Interviewer: A tryptophan stands out at this site, in a loop near the C-terminus of the target, calpastatin from Capnocytophaga canimorsus.

The target sequence is: MENGLNRFLQAQEKDYLSALSEVKSGRKKGRWMWYVFPQFKCLALSESSKSYGIDNVDEAEAFLHHPVLGTRLKEMTDALLNLSEPDVSHIFGSPDEIKLKASMTLFACVSDEDENPFKKVIDKYFQGALDTKTTKIIDDTWVWV

The starting design, a 76-residue minibinder, is: DDEDIESLIKLLKLAAEFTIRIRKFKKKMAENDDDDDDEDNKRKLFYMKNQLRFLFLIFLRKVRRIRRRERERREQ

The predicted pose of the binder on its target:
């Protein structure tokens, strides 16, 4: 599990600080969306984005509990929540706002805390609407176990 | 475990509260002829339904974690 997460650590090694700076400024410019705000692999459309897809709910939980990756995800999410910009499409642009919704839905659902920053992003920018493709995968996993 | 049961009951009570709020809000909307508030009322209803959906997912997560803890305890 943790060895599989190494792909995110390696990808973030050079980009994380600049990605954080871009979010704090209110505008994404770099190409880091896939490994900073990951989504389920099966939602990825390209082969390169599939490399940074989350395999399943257990990996999402491991990502969030990872001392580096989880901390960075929370830091990035808090930075986003601190922005005054009301329209997330102005911050991320198309189609990255869709990826953000999928990622925040995933981590809101697998977080240990009912009130969590990922859910706050969903409420702030998406009127509380969860990404239905993501929740379908989660429902199928949790209902049948 | 009593803490697990209390947690699930709390979530069920909150979900029931939202269900009641949604029903009352829909009734109020049906009785109101004023179109000017219609988009705002639709947005509020949408938000309330989304909160109920999230509570259901949190309930499933909690049940899954309780079952996993019980399975692990029995294997010891």
């Amino acid at each position: 599990m943790e060895n599989g997460l190494n792909r995110f650590l390696q990808a973030q090694e050079k980009d994380y600080l600049s990605a954080l700076s871009e979010v704090k400024s209110g505008r994404k410019k770099g190409r880091w969306m896939w490994y900073v705000f990951p989504q389920f692999k099966c939602l990825a459309l390209s082969e390169s984005s599939k490399s940074y897809g989350i395999d399943n709910v257990d990996e999402a939980e491991a990502f969030l509990h990872h001392p580096v990756l989880g901390t960075r995800l929370k830091e990035m999410t808090d930075a986003l929540l601190n922005l005054s910009e009301p329209d997330v499409s102005h911050i991320f642009g198309s189609p990255d706002e869709i990826k953000l919704k999928a990622s925040m839905t995933l981590f809101a659902c697998v977080s240990d805390e009912d009130e969590n920053p990922f859910k706050k992003v969903i409420d702030k920018y998406f009127q509380g609407a969860l990404d239905t493709k993501t929740t379908k995968i989660i429902d199928d996993t949790w209902v049948w176990v | 475990d009593d803490e697990d049961i209390e947690s699930l009951i709390k979530l069920l009570k909150l979900a029931a509260e939202f269900t009641i709020r949604i029903r009352k809000f829909k009734k109020k909307m049906a009785e109101n002829d004023d179109d000017d508030d219609d988009e705002d009322n639709k947005r509020k209803l949408f938000y309330m339904k989304n909160q109920l959906r999230f509570l259901f997912l949190i309930f499933l997560r909690k049940v899954r974690r309780i079952r996993r803890r019980e399975r692990e305890r029995r294997e010891q």

How do the two meet?

Designer: All structures and binding effects here are computed, and none is measured. The binder's second helix lies across the target, with L60, R61 and R64 against that tryptophan, W142. Earlier in the helix, binder F54 rests on target A108, K119 and L130, while several binder arginines pair with acidic target residues.

Interviewer: The start is our working design, and the first candidate combines Y47->N and F54->G in that helix. How does it fare?

Designer: It ranks far lower. Binder Y47 lies against target D123, Q127 and G128, but with both its ring and that of F54 gone, the binder cannot be placed reliably. Lost packing is a likely cause, and glycine may also loosen the helix, though the two edits cannot be judged separately.

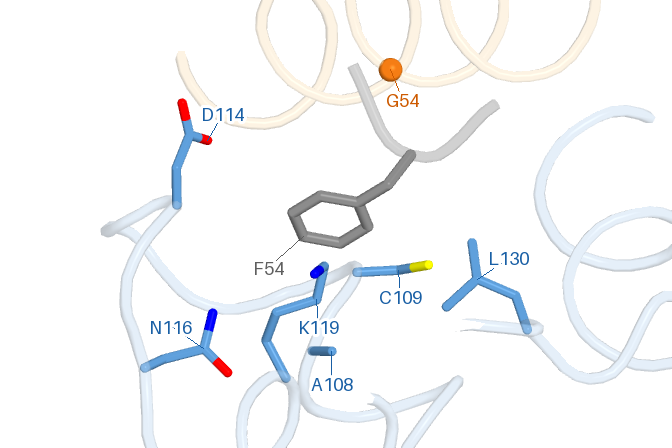
Binder F54->G near target A108, K119 and L130, with the old side chain gray, the new one orange and target residues blue. Here and below, any dashes link polar atoms that lie close in one sampled model; some don't hold up in repeat predictions, and the text doesn't count them.

Interviewer: What about L60->K, farther along the helix?

Designer: Predicted binding is essentially unchanged. The leucine touches target W142. Lysine keeps that contact, hydrogen bonds to the W142 backbone, reaches target W144 and forms a salt bridge with target D139. Binder F59 also meets W144. The cost of partly burying a charge may offset these gains, and the edit is not kept.

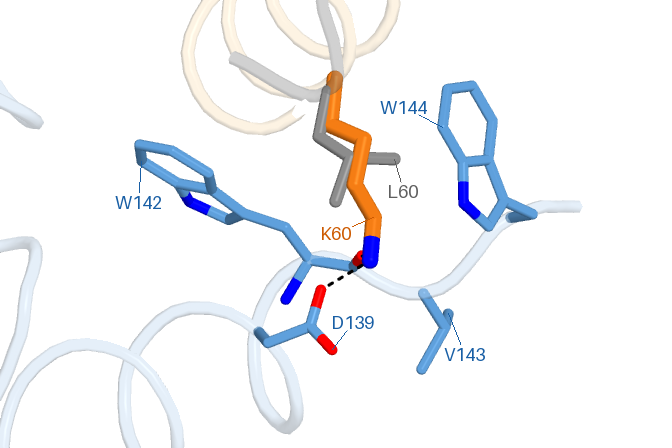
Binder L60->K beside target D139, W142 and W144.

Interviewer: And N50->A, also in the second helix?

Designer: That is predicted to be deleterious. The asparagine hydrogen bonds to the backbone of target Q127 and lies against G128 and A129. Alanine retains only the G128 contact, and binder R61 loses its bond to the backbone of target C109. A methyl group seems a poor partner for this loop's exposed backbone.

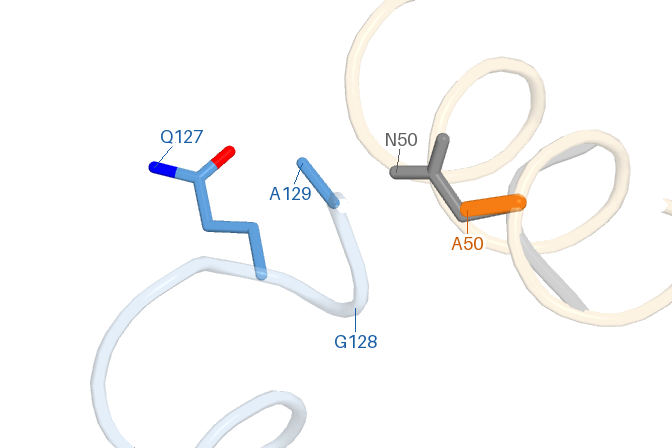
Binder N50->A beside target Q127, G128 and A129.

Interviewer: Suppose N50->M comes with F54->M?

Designer: The candidate is far inferior by the score, and no dependable bound arrangement emerges. Methionine offers neither the amide that bonds to target Q127 nor the flat ring that meets target A108 and L130. Either loss could matter.

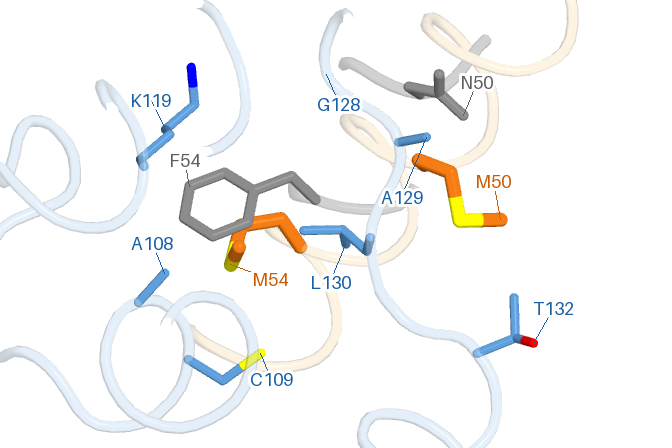
Binder N50->M and F54->M near target A108, K119, G128, A129 and L130.

Interviewer: How does N50->Q do alongside L60->I?

Designer: The pair is predicted to be neutral, so the working design stays. Glutamine still covers target G128 and A129, but its backbone hydrogen bond goes to L130 instead of Q127. Isoleucine keeps the contact with target W142. Binder F46 loses touch with target Q127, and binder Y47 with target D123. An amide of either length appears to suit this loop.

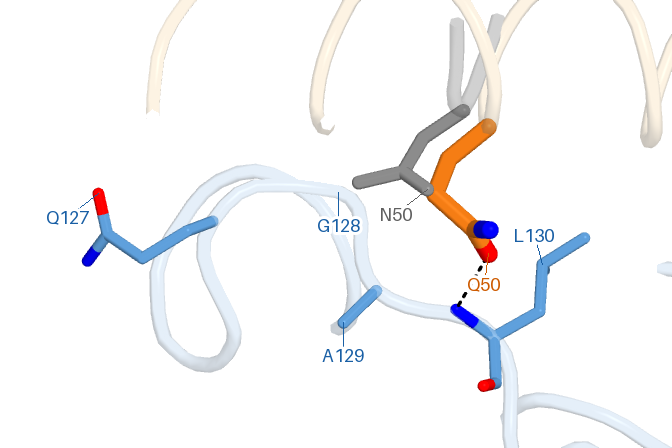
Binder N50->Q with target Q127, G128, A129 and L130.

Interviewer: What happens with F46->M, a helical turn earlier?

Designer: It ranks about level and is not adopted. The phenylalanine leans on target Q127 and A129, whereas methionine finds no lasting partner, and the bond from binder R61 to target C109 drops out. That suggests these contacts contribute little.

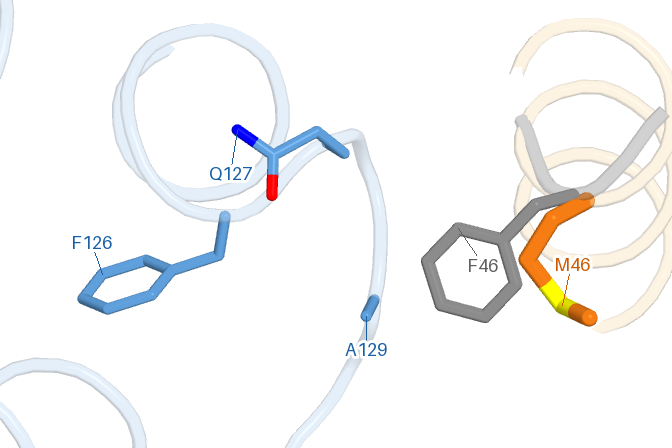
Binder F46->M near target F126, Q127 and A129.

Interviewer: And next door, Y47->H?

Designer: This candidate is predicted to bind more weakly. Histidine keeps the tyrosine's contacts with target D123 and Q127 and adds a hydrogen bond to the Q127 backbone, but no longer touches G128. The larger ring's coverage may be worth more than the new bond.

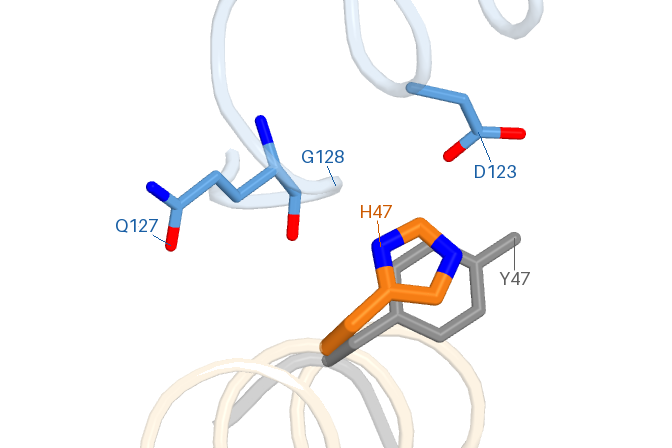
Binder Y47->H beside target D123, Q127 and G128.

Interviewer: What does L11->H, in the first helix, do together with L60->I?

Designer: It leaves predicted binding about the same, and neither edit is retained. Binder position 11 only grazes target D114 with either side chain. Isoleucine again stands in for leucine against target W142, which apparently accepts both aliphatic shapes.

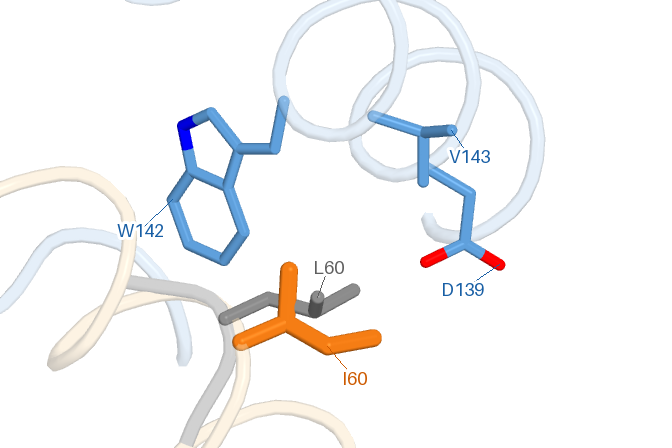
Binder L60->I near target D139, W142 and V143.

Interviewer: How about L11->Q with R53->K, one in each helix?

Designer: They are level with the working design by the score, so it stands. Binder Q11 remains marginal to target D114. At binder position 53, lysine preserves arginine's salt bridge to target D139, but trades a hydrogen bond with T135 for packing against L130. Nearby, binder N50 switches its bond from target Q127 to L130, binder L57 gains target W142, and binder F46 and Y47 shed some contact. These shifts may roughly cancel.

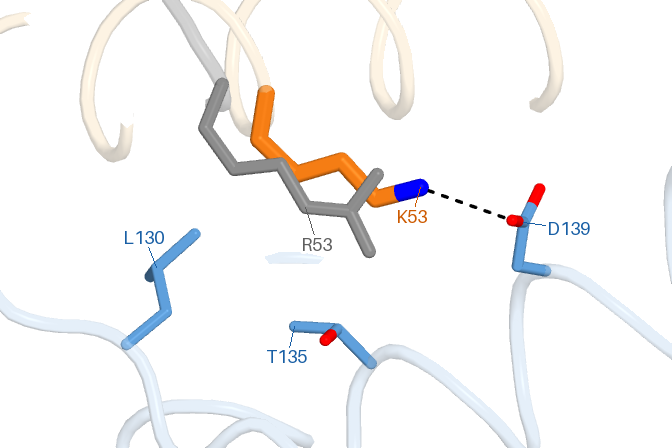
Binder R53->K with target L130, T135 and D139.

Interviewer: And if R53->K is paired with R67->A, late in the second helix?

Designer: Then predicted binding is reduced. This time the lysine touches target L130 without bridging to D139, and alanine gives up the arginine's faint contact with target V145. Binder F46 and N50 both lose their hold on target Q127. The missing salt bridge could explain the drop, but neither edit is isolated.

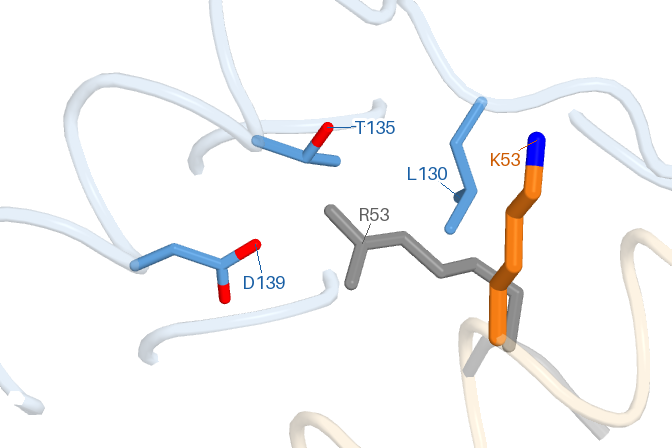
Binder R53->K near target L130, T135 and D139.

Interviewer: Back in the first helix, what comes of L11->N alone?

Designer: It ranks higher and becomes the working design. The contacts do not explain why. Leucine only brushes target D114, asparagine has no persistent target contact, and binder R61 loses its bond to target C109.

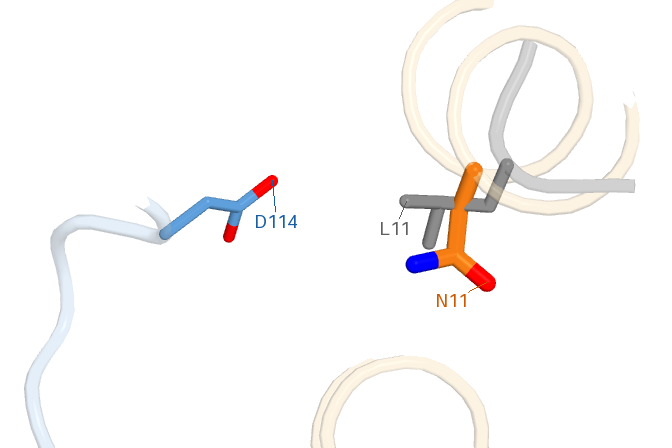
Binder L11->N shown with target D114.

Interviewer: On that background, what do F54->R and L57->F do in the second helix?

Designer: They are predicted to be strongly deleterious. In the working design, binder F54 sits against target A108, C109, K119 and L130, and binder L57 against target C109 and T135. The candidate has no trustworthy placement. Arginine would bring positive charge into a largely nonpolar patch beside K119, and phenylalanine might crowd the leucine's space, but both explanations are inferences.

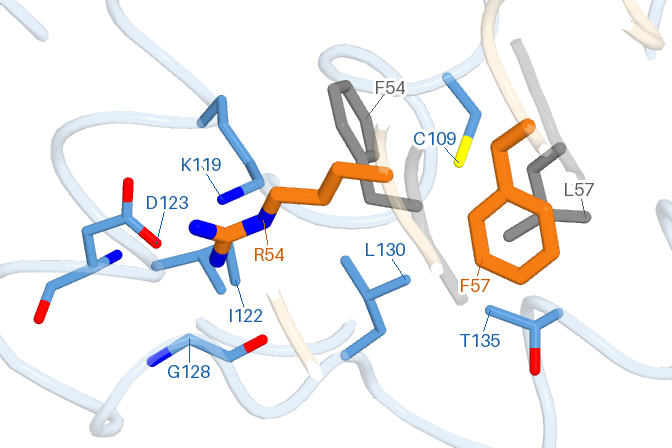
Binder F54->R and L57->F, laid onto the earlier design's pose, near target C109, K119, L130 and T135.

Interviewer: Where does L57->D with R64->F land?

Designer: It ranks far below the working design. Binder R64 lies against target W142 beforehand, but the new complex is too uncertain to assign contacts. Aspartate would replace leucine's packing on target C109 and T135 with a negative charge near target D139. That looks unfavorable, although this pair does not separate the effects.

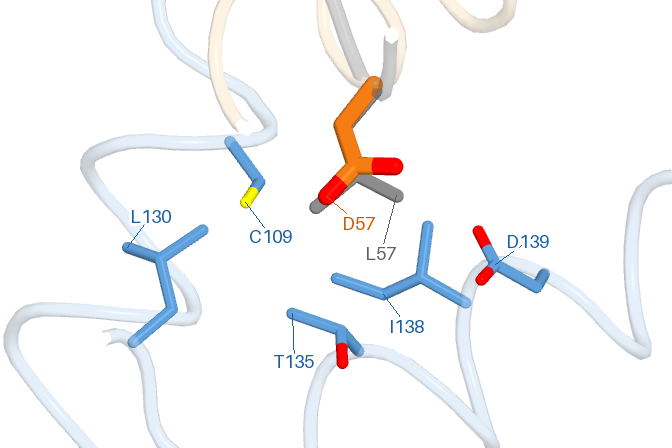
Binder L57->D near target C109, T135, I138 and D139.

Interviewer: What about Y47->M combined with L57->N?

Designer: Predicted binding is greatly reduced, again without a reliable binding mode. The binder gives up both the ring beside target D123, Q127 and G128 and the leucine beside target C109 and T135. This fits a need for nonpolar packing at position 57, though the tyrosine's loss may also be responsible.

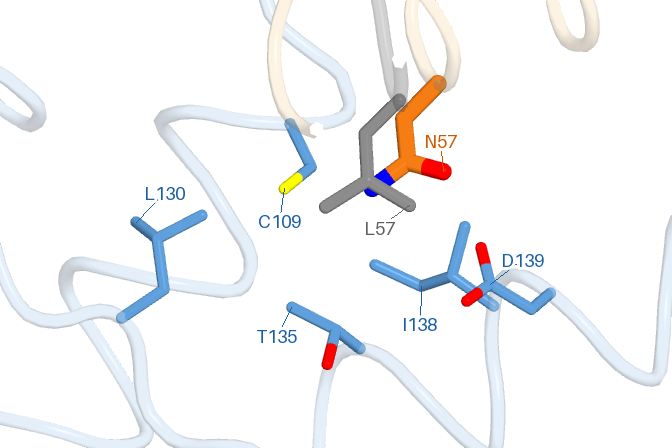
Binder L57->N near target C109, L130, T135 and I138.

Interviewer: How does F54->Y fare by itself?

Designer: It is predicted to be neutral, so phenylalanine stays. Tyrosine preserves the packing against target A108, K119 and L130, and adds hydrogen bonds to target N116 and the backbones of A108 and D114. Those bonds may just repay the cost of taking a hydroxyl out of water, leaving the shared ring to do the work.

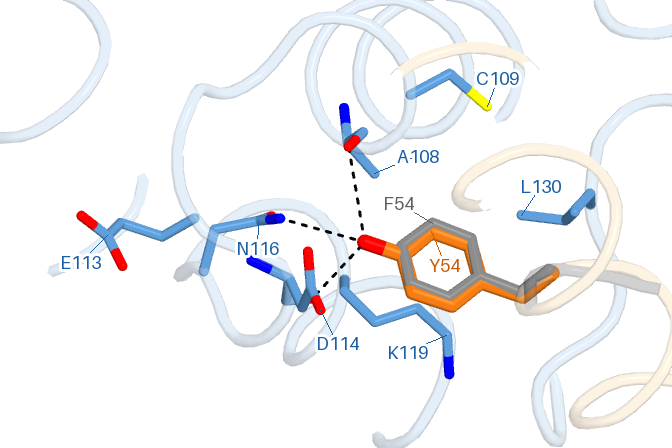
Binder F54->Y among target A108, D114, N116, K119 and L130.

Interviewer: And its neighbor, R53->H?

Designer: That candidate is inferior by the score. Histidine rests against target L130 and T135, but lacks arginine's hydrogen bond to T135 and salt bridge to D139. Shorter and mostly uncharged, it is probably a poor partner for the aspartate. That agrees with the lysine candidates, which hold level only when the bridge survives.

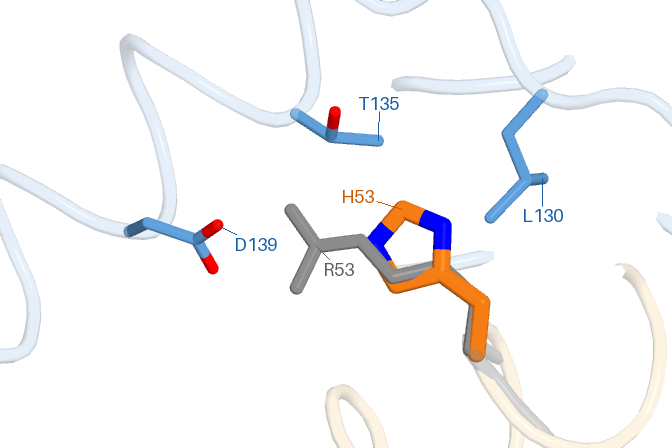
Binder R53->H beside target L130, T135 and D139.

Interviewer: What happens when L60->K and R64->F come together?

Designer: The candidate is predicted to bind more tightly, and both edits join the working design. Where leucine only touches target W142 and V143, lysine bridges to D139, bonds to the W142 backbone and lies along W142 and W144. Phenylalanine takes over arginine's contact with W142. Binder F56 and F59 gain target W144, and binder R61 regains its bond to target C109, while binder Y47 loses target G128.

Lysine's carbon chain and the new ring plausibly suit the tryptophans. L60->K alone is neutral on the starting background, so the gain could come from F64, from the pairing or from their combination with N11.

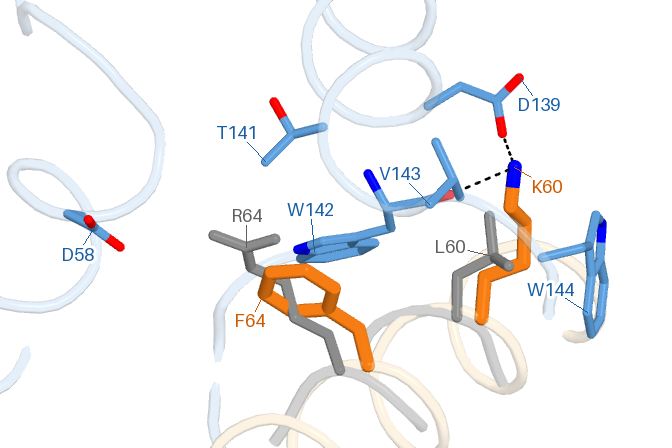
Binder L60->K and R64->F near target D58, D139, W142 and W144.

Interviewer: Which design is best overall?

Designer: The one carrying L11->N, L60->K and R64->F. It is far superior to the start by the score, and its interface is predicted with confidence.

Its sequence is: DDEDIESLIKNLKLAAEFTIRIRKFKKKMAENDDDDDDEDNKRKLFYMKNQLRFLFLIFKRKVFRIRRRERERREQ

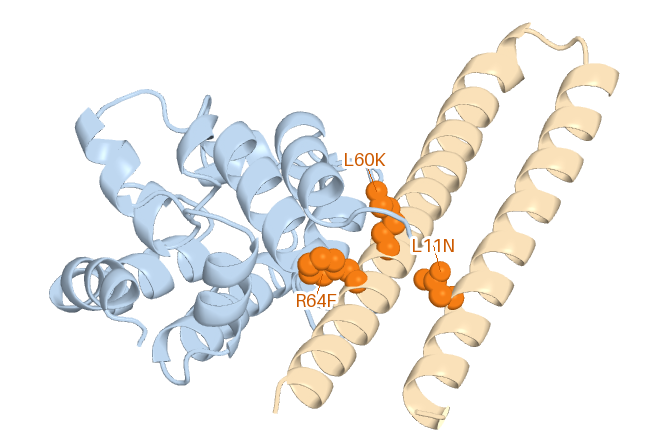
The final complex, with the target pale blue, the binder pale orange and the side chains from L11->N, L60->K and R64->F as orange spheres.

Interviewer: So what does this target want from a binder?

Designer: The predictions favor a helix with a nonpolar center. That means phenylalanine or tyrosine at binder position 54, against target A108, K119 and L130, and probably leucine at 57. Facing the target loop from Q127 to L130, they favor tyrosine at 47 and an amide at 50, while 46 tolerates methionine. Around target W142 and W144, they favor lysine at 60 together with phenylalanine at 64, supported by binder F56 and F59. Off the interface, asparagine at 11 is preferred for unclear reasons.

Binder R61, K62, R65 and R68 meet an acidic patch of target D58, E61, D112 and D114 in the model, though no edit tests them. Arginine is the safer choice at 53, even though its salt bridge is absent from the final model.

The predictions argue against alanine at 50 and histidine at 47 or 53. The steepest drops all involve removing the ring at 54 or replacing the leucine at 57. Those come from paired edits, so individual blame is uncertain, but the pattern favors keeping that center intact.